User: The target is DNA polymerase III subunit chi from unclassified Chlamydiota.

Target sequence: MDRFATTQSQGFGIEQRSICGNTRVLFFQVSDNPSKLKKIVETASKHFEKKEPFLILVEDDRALHFVDELLWRLPATSFLPHQRSDQECEALIVITKERKNLNRAKAAFNLSSTSLLLDPPLKIVYEFEDLSSAIKKNLSSSRFDTYKQYGFLIEAQ

Starting minibinder: SRERYEFLAILRGMDFWIARFREFGEEEDAKELARLLARAKKAGSVSEATMKKFKAIIKRHDERQ

Predicted complex (target, then binder):
Amino acid sequence: MDRFATTQSQGFGIEQRSICGNTRVLFFQVSDNPSKLKKIVETASKHFEKKEPFLILVEDDRALHFVDELLWRLPATSFLPHQRSDQECEALIVITKERKNLNRAKAAFNLSSTSLLLDPPLKIVYEFEDLSSAIKKNLSSSRFDTYKQYGFLIEAQ
Amino acid sequence: SRERYEFLAILRGMDFWIARFREFGEEEDAKELARLLARAKKAGSVSEATMKKFKAIIKRHDERQ
């Protein structure tokens, strides 16, 4: 059964597709931590160079602290100015545990275990298909299925 | 404002690196960066020249590792 049609045929389906149907979800396949960290830094750097607000969603305080330190040390011979926050702020890069768009970003990297569904929707959501373990692979598949159910435009990278 | 948040973020980045230099016993780099930090705080901004010096200090440290 088409997940886009069955529960949303009553105006909500049309509104949900209009809200969610333009969001692109880019899944990066990764097999190890170094590749994963490199992709996070590269992606944040691209948006920062363009002066585009960027959001990084993390699961907990451990991940928050880890990504915070990562962006002070990289990219090589430099760093990315950023702000950890649980409140709205105007920093170009915000790292947060809160599932809210704190800096009016149009793009976010989801480093949490559950799919990132914000209102209003983002233009781009970056995701990992993490193949380093069966558990991480299954969680990635679960997030993929959720995005497909909500009508996001999924692209494998 | 966004400029204020970026200024404060750069200051926190300088503080992070000062502490890291001292952890590694690189006291001369820590002192040089502390002087840049003090200048930036007094000016209320981080100049392009200051950012270049900051990045050069980090680069020299990385080359010694």

All structures and binding changes here are computed predictions, not measurements.

Binder Ile58, in helix 3, rests against target Thr77. Briefly, what does I58K do to binding?

Model: It greatly improves predicted binding, and this variant becomes the template. Lys58 hydrogen-bonds to the backbone of target Arg73 and Ser78, while binder Asp62 gains a bond to the Thr77 backbone. Lysine probably suits this spot because its amine reaches carbonyls that isoleucine cannot satisfy.

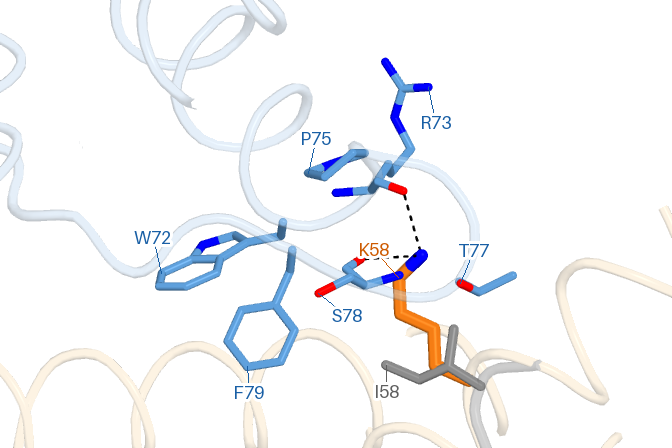
I58K, with the old side chain gray, the new one orange, and target residues including Arg73, Thr77 and Ser78 blue. Here and below, any dashes link polar atoms that lie close in one sampled model; the discussion ignores those that don't recur across predictions.

User: Binder Trp17, in helix 1, contacts target Trp72 and Arg73 and bonds to the Trp72 backbone. Weaker or stronger with W17K plus K58R?

Model: Much weaker, by prediction. No reliable binding arrangement emerges. Losing the indole may matter, but the two replacements cannot be judged separately.

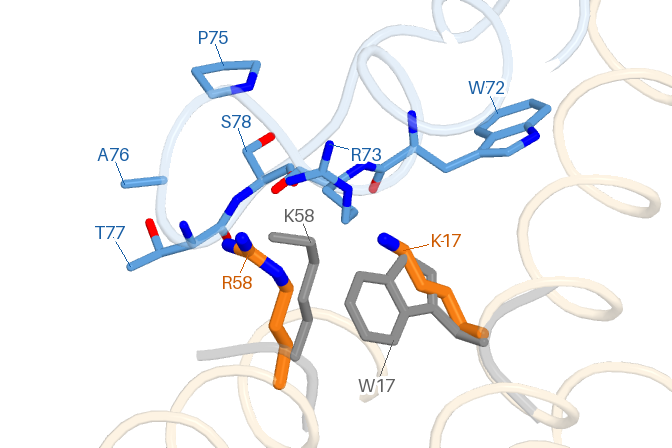
W17K and K58R laid onto the template's pose, near target Trp72, Arg73 and Ser78.

User: Does K58V alone, replacing the lysine bonded to target Arg73 and Ser78, retain, exceed or fall short of the template's binding?

Model: It is predicted to fall far short, with no dependable pose. Short, nonpolar valine cannot make those hydrogen bonds, which likely explains the loss.

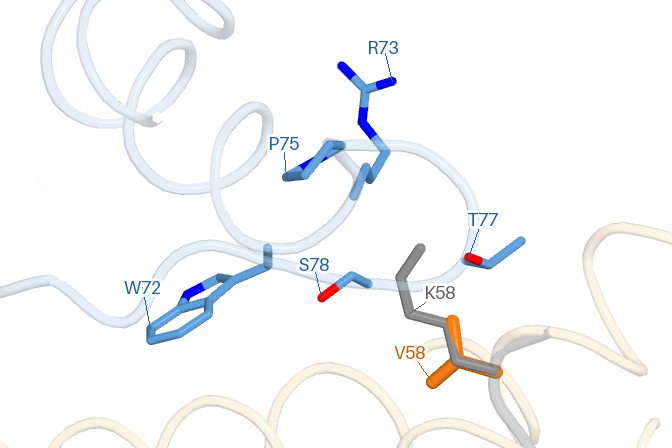
K58V beside target Arg73, Thr77 and Ser78.

User: The binder's N-terminal Ser1 makes a backbone hydrogen bond to target Glu90, and Phe54 in helix 3 lies against target Phe79. Is S1A with F54L worse at binding?

Model: Yes, far worse in the model. Leu54 still meets Phe79, but Ala1 only grazes Glu90, and binder Arg2 loses its backbone bond there. Either replacement could be responsible.

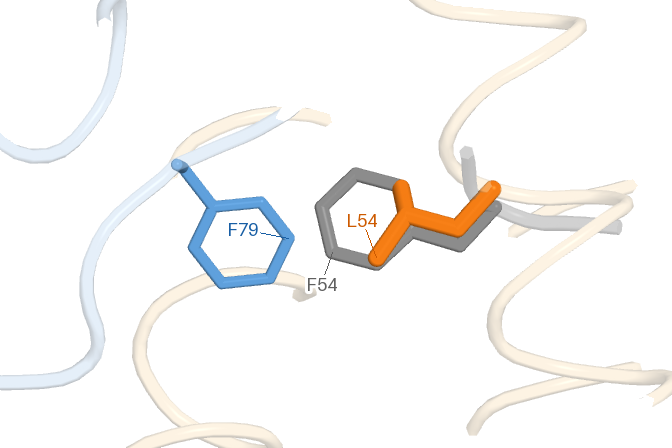
F54L beside target Phe79.

User: Binder Ala9, in helix 1, touches target Pro81 and His82. How does A9D affect binding?

Model: It has little predicted effect, so the template stays. Asp9 keeps both contacts, suggesting room for a small charged group. Binder Arg2 gains contacts with target Pro53, Glu90 and Asn103, while binder Arg12 loses its bond to the His82 backbone.

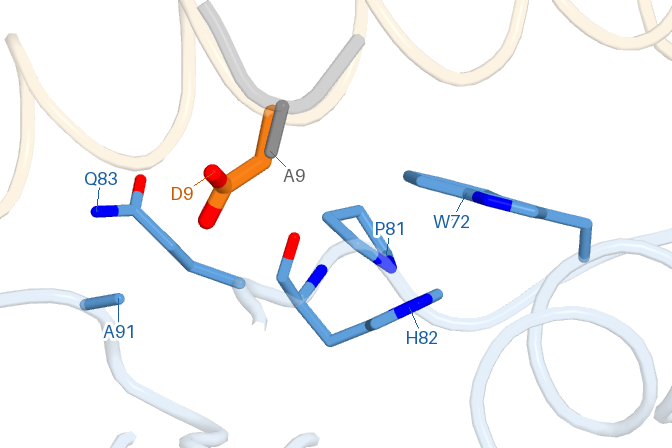
A9D near target Pro81, His82 and Gln83.

User: Binder Met51, in helix 3, leans on target Phe79. Weaker or stronger with M51F?

Model: Weaker, as modelled. Phe51 still touches Phe79, so the contacts do not explain the drop.

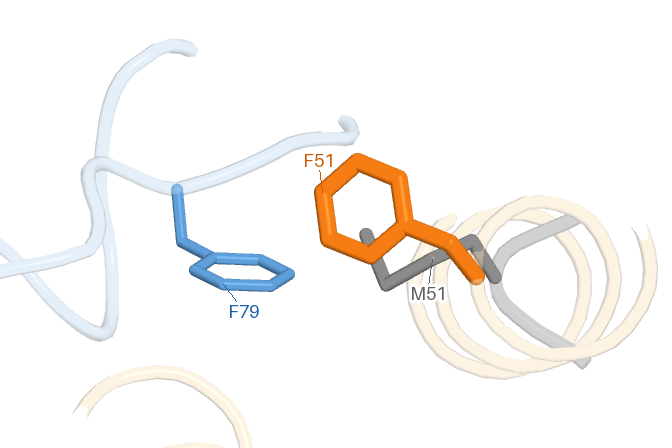
M51F beside target Phe79.

User: Binder Phe54 shares that target ring. Does F54W retain, exceed or fall short of the template's binding?

Model: Predicted binding falls short. Trp54 stays against Phe79, but binder Phe16 loses contact with target Arg73. The larger ring may disturb how the binder sits.

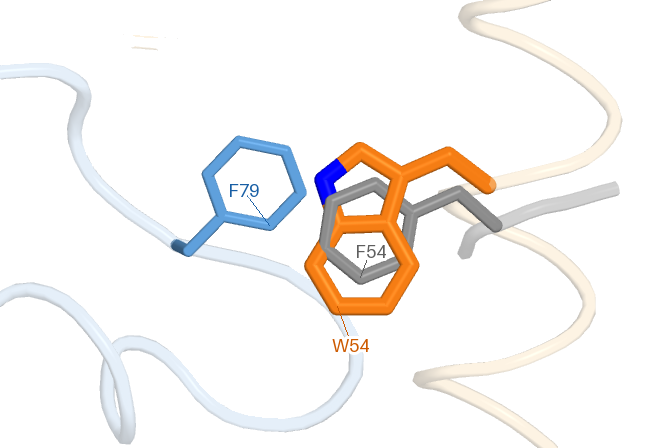
F54W beside target Phe79.

User: Is F54L with K58M, changing the binder's contacts at target Phe79, Arg73 and Ser78, worse than the template?

Model: Yes, it is predicted to be much worse. Both new side chains meet Phe79, but the lysine's hydrogen bonds vanish, as does binder Trp17's bond to target Trp72. Nonpolar contact apparently does not compensate.

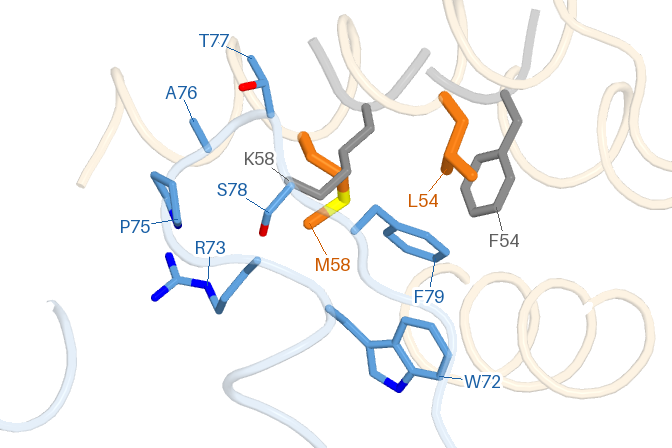
F54L and K58M near target Arg73, Ser78 and Phe79.

User: In helix 1, binder Arg12 touches target Trp72 and bonds to Gln83 and the His82 backbone; binder Gly13 grazes Trp72. What does R12S with G13Y do?

Model: It severely impairs predicted binding, leaving no convincing pose. Serine may be too short for those bonds, or tyrosine too bulky for glycine's space.

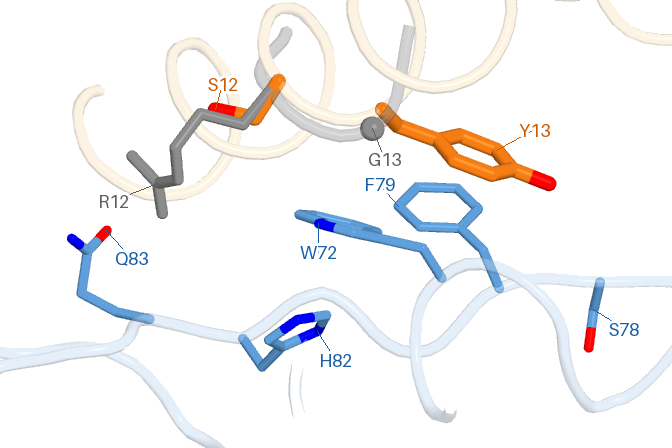
R12S and G13Y near target Trp72, His82 and Gln83.

User: R12V replaces that same arginine, and K55G replaces a helix 3 lysine that skims target Thr77 and Ser78. Weaker or stronger together?

Model: Far weaker in the prediction, which cannot place the binder reliably. Valine lacks arginine's polar reach, and glycine may loosen the helix, though neither effect is isolated.

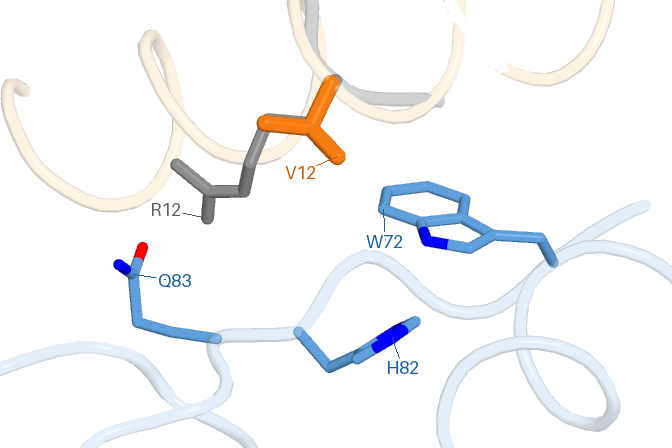
R12V near target Trp72, His82 and Gln83.

User: Does W17I alone, at the binder's contact with target Trp72 and Arg73, match, exceed or fall short of the template?

Model: Computed binding falls far short, and the pose is uncertain. Hydrophobicity alone seems insufficient, since isoleucine lacks both the indole's broad face and its hydrogen-bond donor.

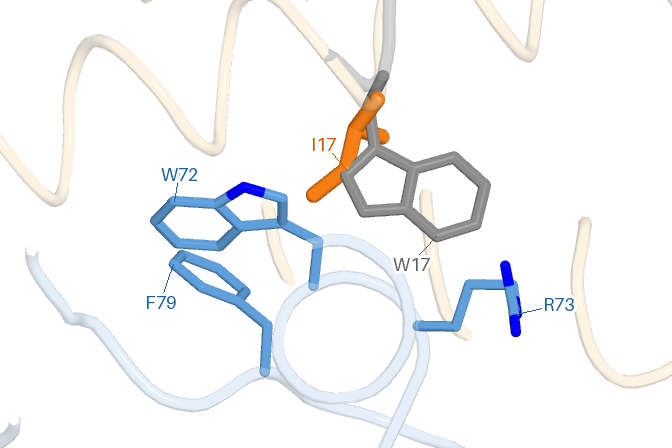
W17I near target Trp72, Arg73 and Phe79.

User: In helix 1, binder Tyr5 contacts target Cys89, Glu90 and Ala91, and binder Glu6 contacts target Leu92. Is Y5W with E6L worse at binding?

Model: No, it is predicted to be better, and becomes the template. Trp5 spreads across target Pro81 to Gln83 and Glu90 to Leu92, bonding to Gln83 in place of binder Arg12. Leu6 meets Pro81. Nonpolar cover for that proline may help, but neither replacement earns sole credit.

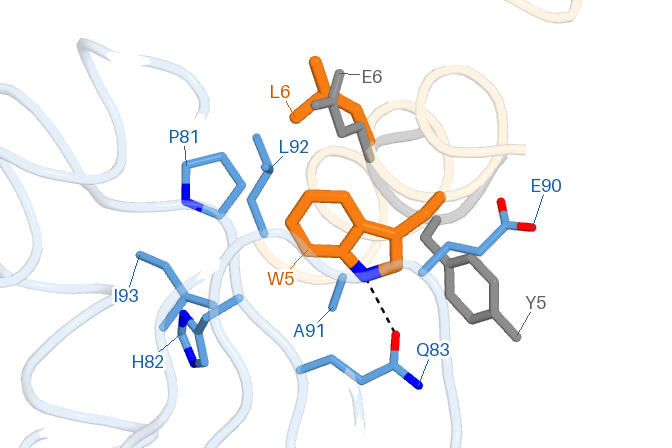
Y5W and E6L near target Pro81, Gln83, Glu90 and Leu92.

User: Binder Leu6 now touches target Pro81, while Phe16, further along helix 1, contacts target Glu69, Trp72 and Arg73. Weaker or stronger with L6M and F16L?

Model: Much weaker, as computed. Met6 adds target Phe48, but Leu16 keeps only Trp72, and binder Trp17 no longer packs against that residue. The lost aromatic ring is a plausible cause, although Met6 may contribute.

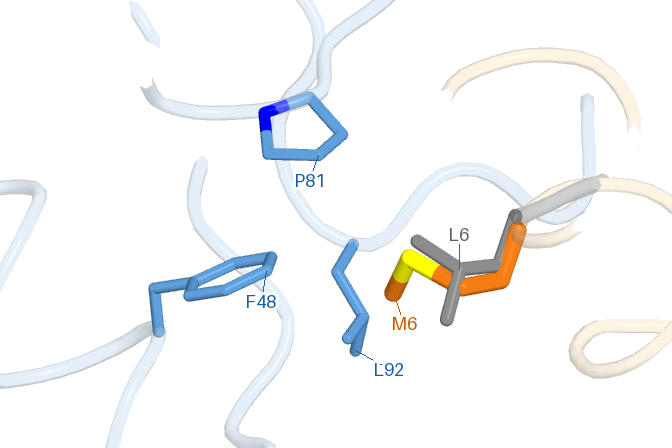
L6M near target Phe48, Pro81 and Leu92.

User: Binder Trp5 spans the target patch around Gln83 and Ala91, with Leu6 against target Pro81. Does W5A with L6W retain, exceed or fall short of the template's binding?

Model: It exceeds it in the model and is the new template. Ala5 keeps target Glu90 and Ala91, while Trp6 and binder Ile10 meet Pro81. Binder Arg12 leaves target Trp72, regains Gln83 and forms a salt bridge with Asp68. Moving the bulk to position 6 may free Gln83 for the arginine.

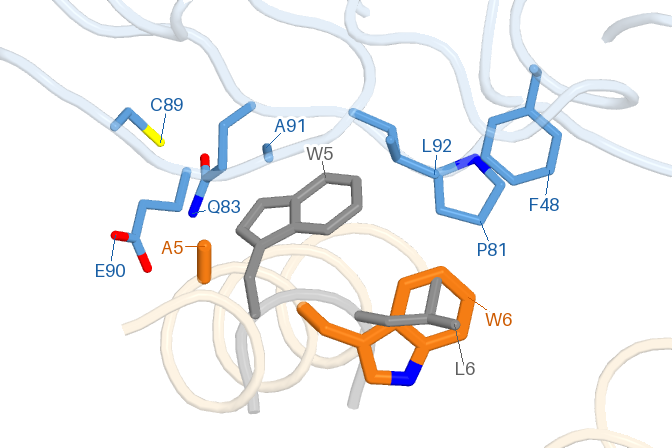
W5A and L6W near target Pro81, Gln83, Glu90 and Ala91.

User: Binder Arg2, at the start of helix 1, makes a backbone bond to target Glu90, and Ala9 now touches target Gln83. What does R2A with A9Y do?

Model: It sharply impairs predicted binding, and no trustworthy pose appears. Tyrosine may crowd a site that accepts alanine or aspartate, but losing Arg2 could also matter.

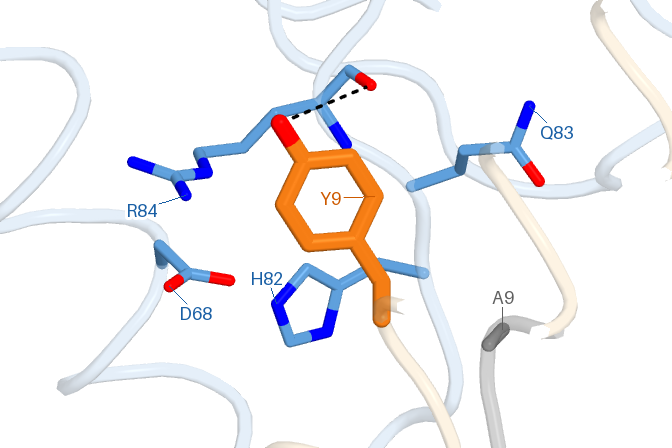
A9Y near target Asp68, His82, Gln83 and Arg84.

User: In this template, binder Phe54 and Lys58 both touch target Phe79, and the lysine keeps its backbone partners. Weaker or stronger with F54L and K58M here?

Model: Far weaker again, by prediction. The binder shifts, with Leu54 still on Phe79 and Met58 hardly reaching it. Binder Glu3 gains a salt bridge to target Lys51, but Arg12 loses its bridge to target Asp68. The missing lysine bonds probably contribute.

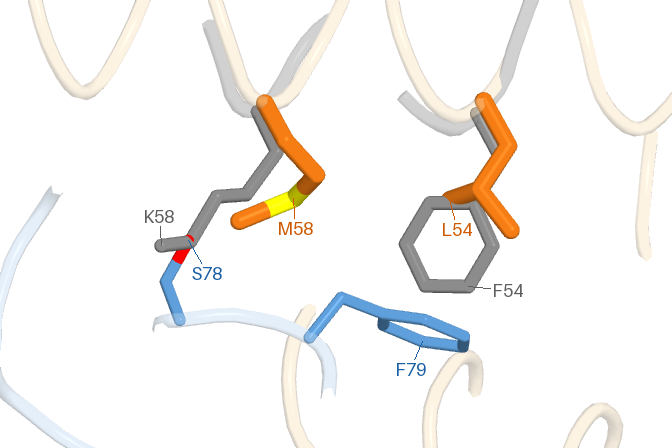
F54L and K58M near target Ser78 and Phe79, with the template laid onto the variant's pose.

User: Binder Phe24, in helix 1, has no consistent target contact. Is F24Y, paired with F54L at target Phe79, worse at binding?

Model: Yes, far worse as modelled. Tyr24 bonds to target Arg73 and Leu54 keeps Phe79, but binder Met51 and Lys55 lose that ring, and Arg12 loses its bond to target Gln83. Every variant containing F54L fares badly, which casts suspicion on leucine without isolating it.

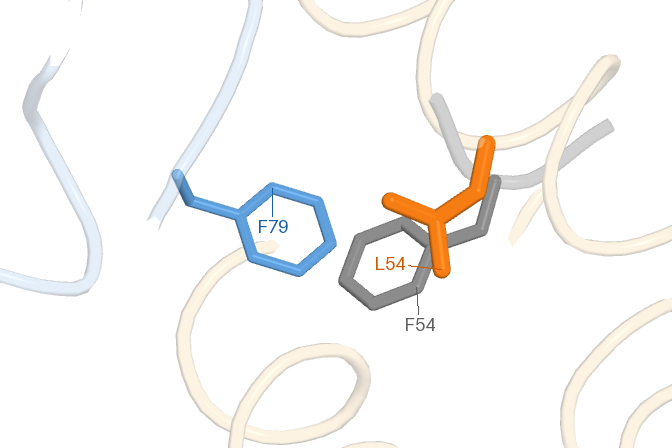
F54L beside target Phe79.

User: Binder Phe16 lies across target Glu69, Trp72 and Arg73. Briefly, what does F16E do to binding?

Model: It weakens predicted binding. Glu16 touches only Trp72, and despite new contacts near the binder's N-terminus, the salt bridge to target Asp68 disappears. Like leucine, glutamate probably cannot cover this patch as a ring does.

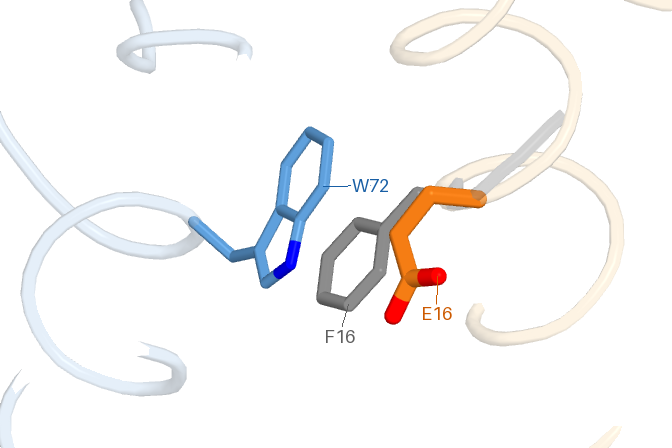
F16E beside target Trp72, with the template laid onto the variant's pose.

User: Which design comes out best, and what does this target want?

Model: The best carries Y5A, E6W and I58K relative to the start: SRERAWFLAILRGMDFWIARFREFGEEEDAKELARLLARAKKAGSVSEATMKKFKAIKKRHDERQ

It is predicted to bind far better than the starting design, with a confidently modelled interface.

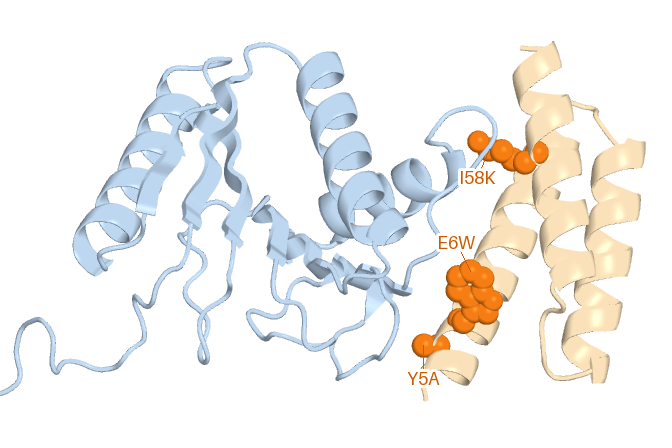
The final complex, with the target pale blue, the binder pale orange and side chains that differ from the start as orange spheres.

The predictions most clearly favor lysine at binder position 58, bonding to the backbone of target Arg73 and Ser78, and tryptophan at 17, bonding to that of Trp72. They also favor binder Phe16 across target Glu69, Trp72 and Arg73, and binder Met51 and Phe54 against target Phe79.

Paired replacements suggest, less directly, a small residue at 5 with tryptophan at 6 over target Pro81, and arginine at 12 reaching target Asp68 and Gln83. Position 9 accepts alanine or aspartate.

The predictions argue against nonpolar residues at 58, removing the rings at 16 or 17, enlarging 51 or 54 and, more tentatively, leucine at 54 or bulky residues at 9 and 13.